# Antibody variants against a cyanobacterial nucleotidyl transferase domain protein

The target is a polymerase nucleotidyl transferase domain-containing protein from Cyanophyceae.

Target sequence: MAQLQTLMPILQEFRQELAKFYGNRLVKLILFGSQARGNANEDSDIDIMVVLKGPISPGDEVIRMADIATQLDLKYNTFISLIPIADEDFVHRQTPLMDNIRREGIVL

Starting antibody Fv, numbered sequentially along each chain: VH: EVQLVESGGGLVQPGRSLRLSCTASGFSLLRFRASWVRQAPGKGLEWVAEIKLKKNNYHTEYAESVKGRFTISRDDSKSIVYLQMNSLRTEDTALYYCTRGLYFFDIDSRLWVNMMMVWGKGTTVTVSS VL: DIQMTQSPSSVSASVGDRVTITCRASQSISTLLNWYQQKPGKAPKLLIYAASNLFSGVPSRFSGSGSGTDFTLTISSLQPEDFASYFCQQYYEYPLTFGGGTKVEME

Here is the predicted structure of the unmutated complex.
């Protein structure tokens, strides 16, 4: 709980930077994993699903976002772990990971 | 500009040591694994060593041919990756490349992907009597 | 260790030709295979990751396919800049291993 309150300003900054970069391609950001469950420790990643319009190449999108994520990681001593996904896949994909994100994720 | 620049190569006698450096610029090493890959003259590519991230406690992996003789390390504050090469042999003669590796989860395959997408120009190590 | 066997070791081809290079793993590696291009005197460049995904900026005439033990890199219409050596590389397990390479030469 206290960790999530500390994270939210950082995550809003990240969302703002990604929105500048992607424009209307950015559909939403979802915090998931241990930070969303409230059981993170100081070494835990900040797991973020980045939902983008259109077909994507996940590797390319991770590279495109890397500088923005690194700037925040350096500024706040964090590690933002990125999973890009196409909007269509986010809606339709039926996997255990997606089920957990739908159940526990926090839309940013 | 994203760059990796290797240095420290040279001509040495068998049994001697060299330390290679790889300086990264235009990006932070913090999110990337680093590797050394070598290429003997007229030969193919041979992976030598990998060092993982701070969050992975900088775990390392080595090719069997160099295990116990070579040590990969990194100094993230200086953006430098090192390869300490001890007990050098003539078969260690090669052009040594430093690489930046991206490790990410591919949602489609449900597998972690490891790719070497940025390479330096290499530094030549010649081990000869 | 996983051995990667590439064939052919060299091929002579003309601009416009379709070139096919194969890579076989000594055990199943799923889709955990990359393809690299290396021009003489230059560092390798990534072309394809995870067997079939085209890396950013790589021309669409390159394609990759395969899963398990058998993988293929195809150049649908060879261009002058495609004369180079090509290497596959598995990352299923350590040590990471490369194929022996395929040199594509002008006929």
């Amino acid at each position: 709980m206290a960790q999530l309150q500390t994270l939210m300003p950082i995550l809003q900054e990240f969302r703002q930077e990604l929105a500048k970069f992607y424009g209307n391609r950015l559909v939403k950001l979802i915090l998931f994993g241990s930070q969303a469950r409230g059981n993170a420790n100081e070494d835990s990643d900040i797991d973020i699903m980045v939902v983008l319009k259109g077909p994507i190449s996940p590797g390319d999108e991770v590279i495109r976002m890397a500088d923005i994520a690194t700037q925040l990681d350096l500024k706040y001593n964090t590690f933002i772990s990125l999973i890009p996904i196409a909007d269509e896949d986010f809606v339709h994909r039926q996997t255990p990971l997606m089920d957990n994100i739908r159940r526990e994720g926090i839309v940013l | 500009e994203v760059q990796l620049v290797e240095s420290g190569g040279g001509l040495v006698q068998p049994g001697r040591s060299l330390r290679l450096s790889c300086t990264a610029s235009g990006f932070s090493l913090l999110r990337f694994r680093a590797s050394w890959v070598r290429q003997a003259p007229g030969k193919g590519l041979e992976w030598v060593a990998e060092i993982k991230l701070k969050k992975n406690n900088y775990h390392t992996e080595y090719a069997e041919s160099v295990k116990g003789r070579f040590t990969i390390s990194r100094d993230d504050s200086k953006s430098i990756v090192y390869l300490q090469m001890n007990s050098l042999r003539t078969e260690d003669t090669a052009l040594y490349y430093c690489t930046r590796g991206l490790y990410f989860f591919d949602i489609d395959s449900r597998l972690w992907v490891n790719m070497m997408m940025v390479w330096g120009k290499g530094t030549t190590v010649t081990v000869s009597s | 260790d996983i051995q990667m066997t590439q064939s052919p070791s060299s091929v002579s081809a003309s601009v416009g030709d379709r070139v096919t290079i194969t890579c076989r793993a000594s055990q199943s590696i799923s889709t955990l295979l990359n393809w690299y291009q290396q021009k003489p005197g230059k560092a390798p460049k990534l072309l394809i990751y995870a067997a079939s995904n085209l890396f950013s900026g790589v021309p669409s005439r390159f394609s990759g396919s395969g899963s398990g033990t058998d993988f293929t890199l195809t150049i649908s219409s060879l261009q002058p800049e495609d004369f180079a050596s090509y290497f596959c590389q598995q990352y299923y397990e350590y040590p990471l291993t490369f194929g022996g390479g395929t040199k594509v030469e002008m006929e």

Every structure and outcome here comes from computational prediction, not from an experiment.

## Heavy-chain R31G and light-chain Y49F

Heavy-chain Arg31, in CDR-H1, forms a salt bridge with target Asp73 and hydrogen-bonds to the Ile80 backbone. Light-chain Tyr49, in the framework, hydrogen-bonds to target Ser57 and the Gly59 backbone. For the candidate with R31G and Y49F, the predicted result is a loss of binding relative to the start.

The complex cannot be placed reliably. Both changes remove hydrogen-bonding groups, so either could be responsible.

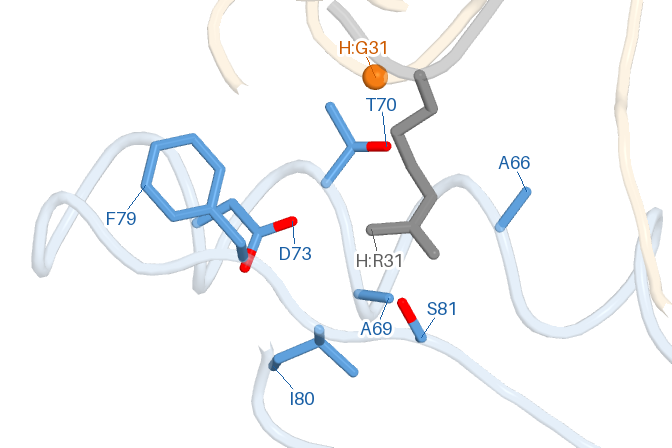
Heavy-chain R31G near target Asp73, Phe79 and Ile80, with the old side chain gray, the new one orange and target residues blue. Here and below, any dashes link polar atoms that lie close in one sampled model; a bond that most other predictions lack is treated as absent in the text.

## Heavy-chain I107A and R110E

In CDR-H3, Ile107 rests against target Ile85 and Arg93, while Arg110 only grazes target Thr95. With I107A and R110E, the complex is expected to form far more readily, and both changes are carried forward.

Ala107 makes only faint contacts, but Glu110 hydrogen-bonds to target Thr95, and heavy-chain Asp108 gains a backbone hydrogen bond to target Arg93. The loop may settle more comfortably, though neither change can be credited alone.

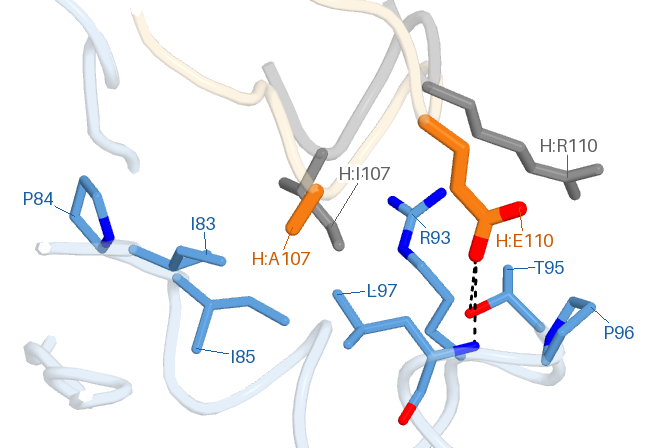
Heavy-chain I107A and R110E near target Ile85, Arg93 and Thr95.

## Heavy-chain M117D

Met117, late in CDR-H3, lies against target Ile63. Here's what M117D does: it raises predicted affinity, so it joins the best design so far.

Asp117 still touches Ile63 and finds no new polar partner on the target, so the contacts don't explain the gain.

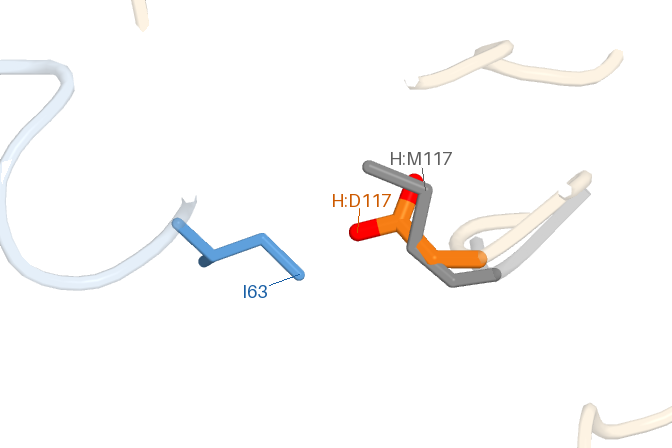
Heavy-chain M117D beside target Ile63.

## Heavy-chain K55T

Lys55, in CDR-H2, forms a salt bridge with target Asp45 and leans on Phe79. Edited by K55T, the antibody is predicted to bind much less strongly, so lysine stays.

Threonine keeps the Phe79 contact but loses the salt bridge, and light-chain Ser56 loses its backbone hydrogen bond to target Asp60. Lysine's reach and positive charge probably matter here.

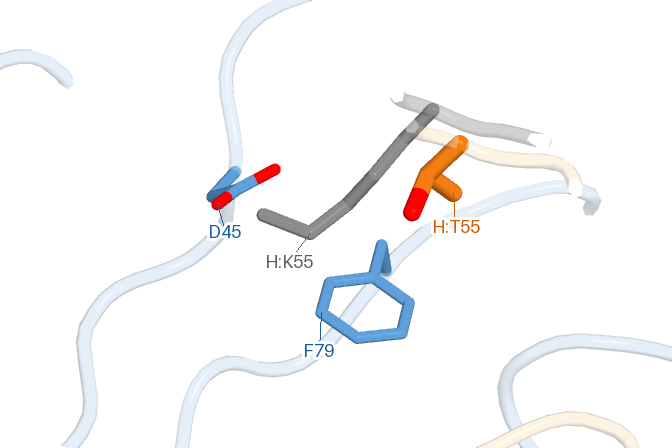
Heavy-chain K55T with target Asp45 and Phe79.

## Light-chain L54T

Leu54, in CDR-L2, just brushes target Ser57. For L54T, computed binding is about level with the best design so far, and the change is not kept.

Threonine's contact is equally faint, suggesting that this side chain contributes little to the interface.

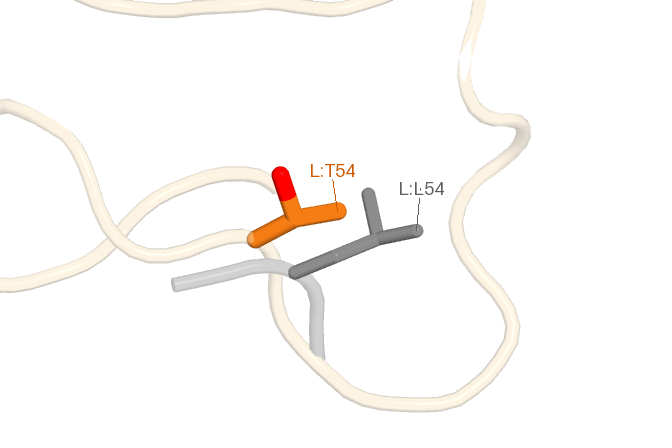
Light-chain L54T, with no target residue close enough to draw.

## Heavy-chain D117Y

Asp117 sits against target Ile63. If it undergoes D117Y, the complex is predicted to form less readily, so aspartate remains.

Tyrosine also touches Ile63, while heavy-chain Arg31 trades packing against target Ala69 and Thr70 for a hydrogen bond to Thr70. The ring may shift the fit, but contact with Ile63 doesn't explain why aspartate beats both methionine and tyrosine.

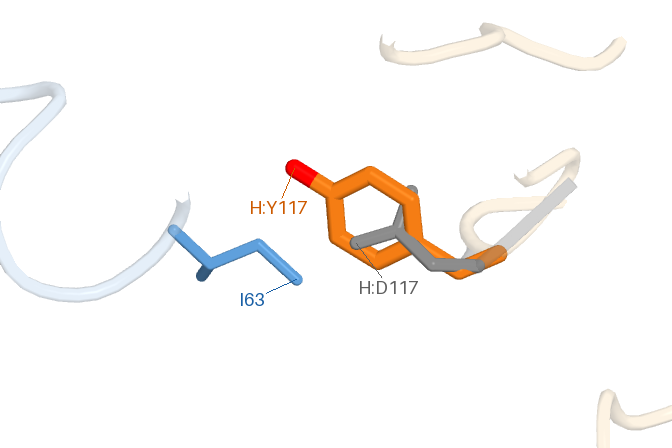
Heavy-chain D117Y beside target Ile63.

## Heavy-chain R31W

Besides bonding to target Asp73 and Ile80, Arg31 lies along target Ala66, Ala69, Thr70 and Phe79. What R31W does is lower modelled affinity sharply, and arginine is retained.

Tryptophan finds hydrophobic contacts, including target Val62 and Leu82, but gives up the salt bridge and backbone hydrogen bond. Light-chain Ser56 also lets go of target Asp60. Nonpolar bulk apparently cannot replace arginine's polar bonds.

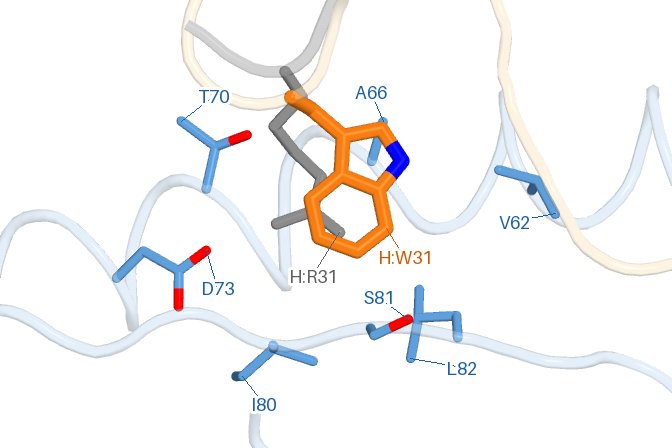
Heavy-chain R31W among target Val62, Asp73, Ile80 and Leu82.

## Light-chain F55K

Phe55, in CDR-L2, contacts target Ile63. With F55K, the antibody is expected to bind more strongly, and this candidate becomes the best design so far.

Lysine forms a salt bridge with target Asp60, while heavy-chain Phe32 and Met115 pick up contact with target Ile63. The likely benefit is an added charge pair without leaving that hydrophobic residue uncovered.

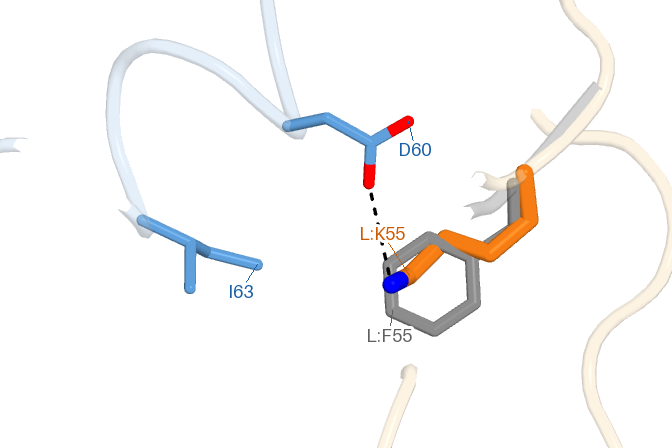
Light-chain F55K with target Asp60 and Ile63.

## Heavy-chain D108N

Asp108, in CDR-H3, forms a salt bridge with target Arg93. When D108N is assessed for binding, the prediction is rough parity with the best design so far, which stays as it is.

Asparagine hydrogen-bonds to target Asp89 and, through its backbone, to Arg93. These bonds plausibly offset the lost charge pair.

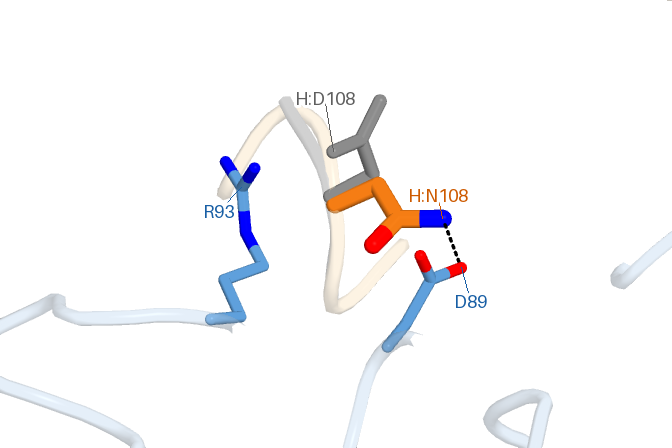
Heavy-chain D108N with target Asp89 and Arg93.

## Heavy-chain R31H and R100S

Arg31 now bonds to target Thr70 as well as Asp73 and Ile80, whereas Arg100, in CDR-H3, only skims target Ile63. Given R31H and R100S, the complex is predicted to form far less readily, and both are dropped.

No dependable binding geometry emerges. Histidine is shorter than arginine and mostly neutral, so it probably cannot maintain the salt bridge, but R100S may also contribute.

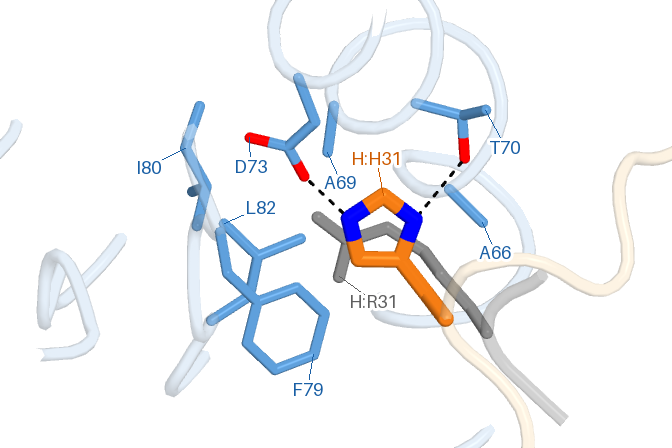
Heavy-chain R31H near target Thr70, Asp73 and Ile80.

## Heavy-chain F104I

Phe104, in CDR-H3, covers Pro58, Gly59 and Val62 at the start of a target helix. The effect of F104I is to lower predicted affinity, so phenylalanine stays.

Isoleucine keeps Gly59 and Val62 but misses Pro58, and heavy-chain Leu102 loses contact with target Gly59. A broad, flat ring seems to cover this patch better than a branched side chain.

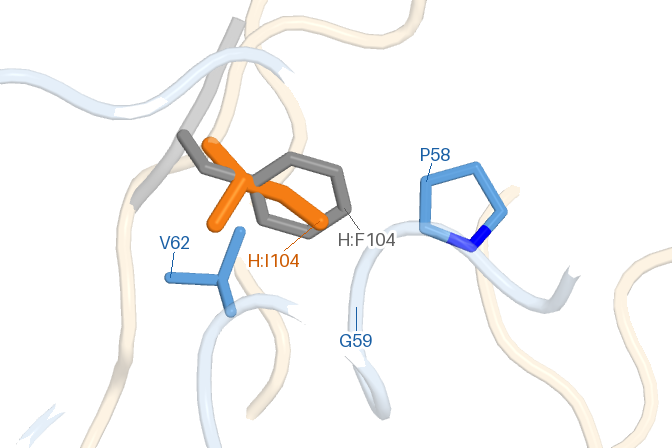
Heavy-chain F104I against target Pro58, Gly59 and Val62.

## Heavy-chain A107V

Ala107 lightly touches a largely hydrophobic target patch that includes Ile83, Ile85 and Leu97. After A107V, the antibody is expected to bind about as strongly, and alanine is kept.

Valine makes firmer contact with target Ile85, but heavy-chain Glu110 loses its hydrogen bond to target Thr95, and heavy-chain Asp108 approaches the like-charged target Asp89. These effects may cancel.

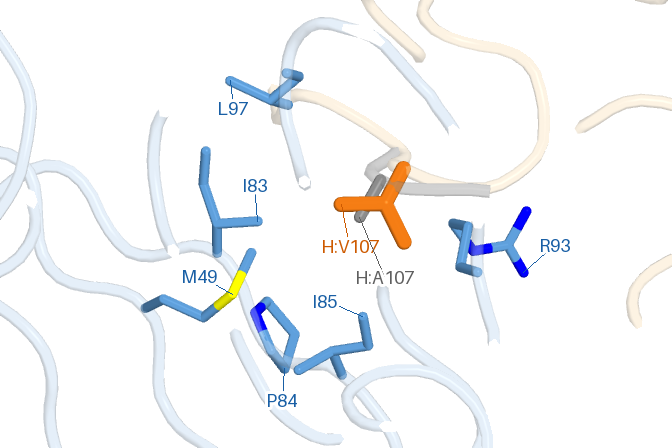
Heavy-chain A107V near target Ile83, Ile85 and Leu97.

## Light-chain K55L

Light-chain Lys55 pairs with target Asp60. For the K55L candidate, the computed result is weaker binding than the best design so far, so lysine remains.

Leucine hardly reaches Asp60, and heavy-chain Phe32 and Met115 come away from target Ile63. Since both leucine and phenylalanine trail lysine, positive charge is the likely advantage.

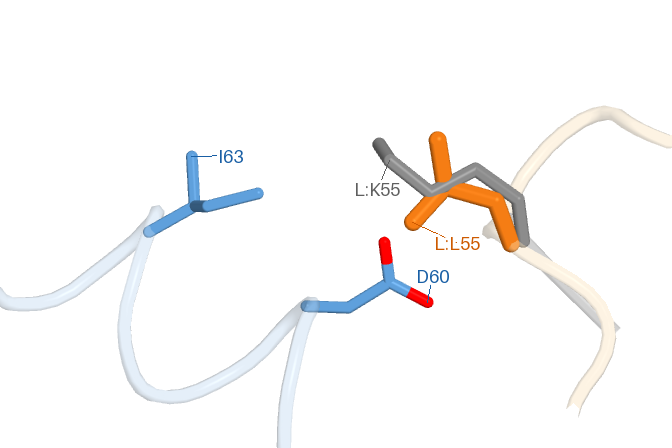
Light-chain K55L with target Asp60 and Ile63.

## Heavy-chain R31F and F104E

Arg31 holds the salt bridge to target Asp73, and Phe104 covers the patch around target Pro58. With R31F and F104E, the complex is expected to form much less readily, and neither is adopted.

The modelled arrangement is too uncertain to read contacts from. Removing a charge from a polar site and adding one to a nonpolar patch could each hurt.

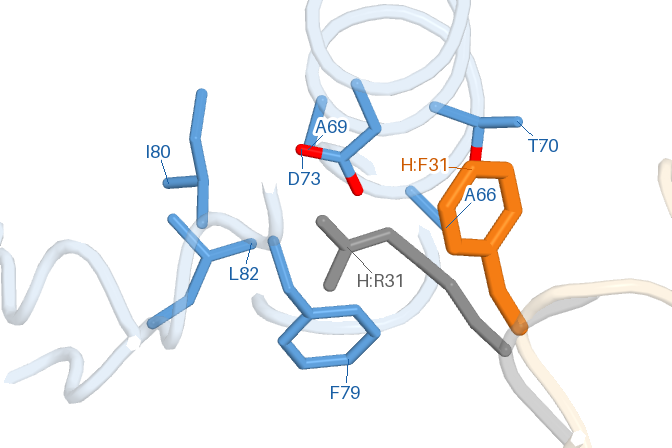
Heavy-chain R31F, laid onto the earlier design's pose, near target Thr70, Asp73 and Phe79.

## Heavy-chain F104D and light-chain Y49R

Heavy-chain Phe104 and light-chain Tyr49 both meet target Gly59, with the tyrosine also bonding to target Ser57. Together, F104D and Y49R cut predicted affinity steeply, and both are discarded.

This candidate has no reliable placement on the target. Replacing both rings with charged groups probably spoils the fit at the helix tip, though their separate effects are unknown.

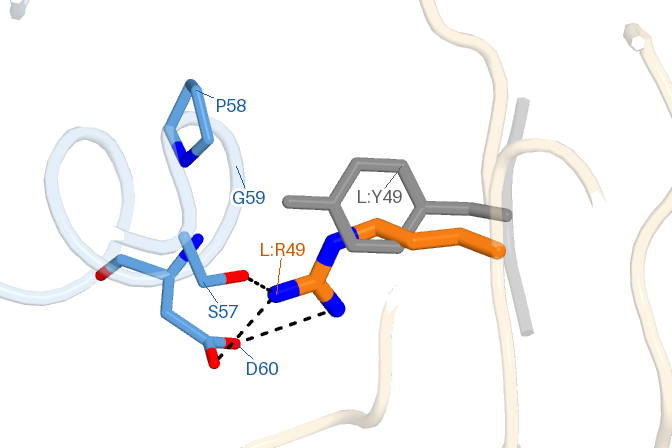
Light-chain Y49R near target Ser57, Pro58, Gly59 and Asp60.

## Heavy-chain D108L and E110R

Asp108 pairs with target Arg93, and Glu110 hydrogen-bonds to target Thr95 and the Leu97 backbone. Edited by D108L and E110R, the antibody is predicted to bind about as strongly, so the best design so far stands.

Leu108 rests against target Asp89 and Arg93, while Arg110 makes only glancing contacts. Either the new packing compensates or the lost polar bonds matter little, which cautions against crediting Glu110 alone for the earlier gain.

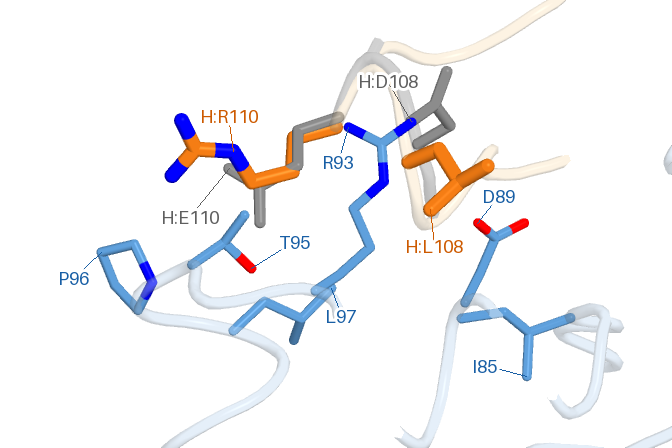
Heavy-chain D108L and E110R near target Asp89, Arg93, Thr95 and Leu97.

## What the predictions favor for this target

The best design overall carries heavy-chain I107A, R110E and M117D with light-chain F55K. It is predicted to bind far better than the start, with a confidently modelled interface.

Final sequence: VH: EVQLVESGGGLVQPGRSLRLSCTASGFSLLRFRASWVRQAPGKGLEWVAEIKLKKNNYHTEYAESVKGRFTISRDDSKSIVYLQMNSLRTEDTALYYCTRGLYFFDADSELWVNMMDVWGKGTTVTVSS VL: DIQMTQSPSSVSASVGDRVTITCRASQSISTLLNWYQQKPGKAPKLLIYAASNLKSGVPSRFSGSGSGTDFTLTISSLQPEDFASYFCQQYYEYPLTFGGGTKVEME

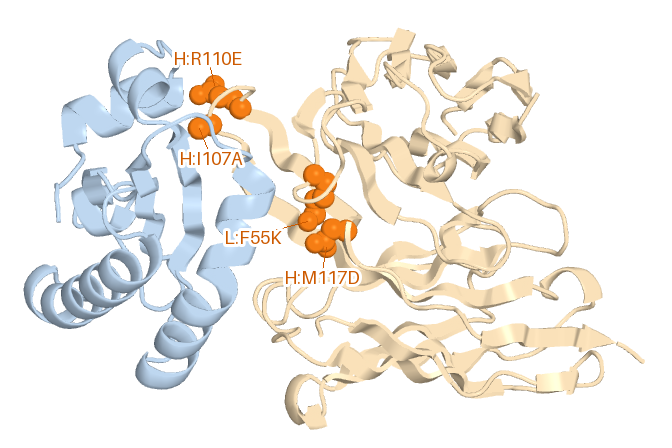
The whole final complex, with the target pale blue, the binder pale orange and side chains that differ from the start as orange spheres.

The predictions favor long, positive side chains facing the target's aspartates: heavy-chain Arg31 at Asp73, heavy-chain Lys55 at Asp45 and light-chain Lys55 at Asp60. They also favor nonpolar cover over target Pro58, Gly59, Val62 and Ile63, supplied by the heavy-chain Phe104 ring along with Phe32, Leu102 and Met115. Light-chain Tyr49 adds hydrogen bonds there, although it is never changed alone.

Elsewhere in the heavy chain, alanine or valine suits position 107 alongside Glu110, position 108 tolerates losing its charge, and aspartate is preferred at 117 for unclear reasons. The changes to avoid are neutralizing the basic residues that pair with those target aspartates, even in exchange for hydrophobic contact, and giving up the aromatic ring at heavy-chain position 104.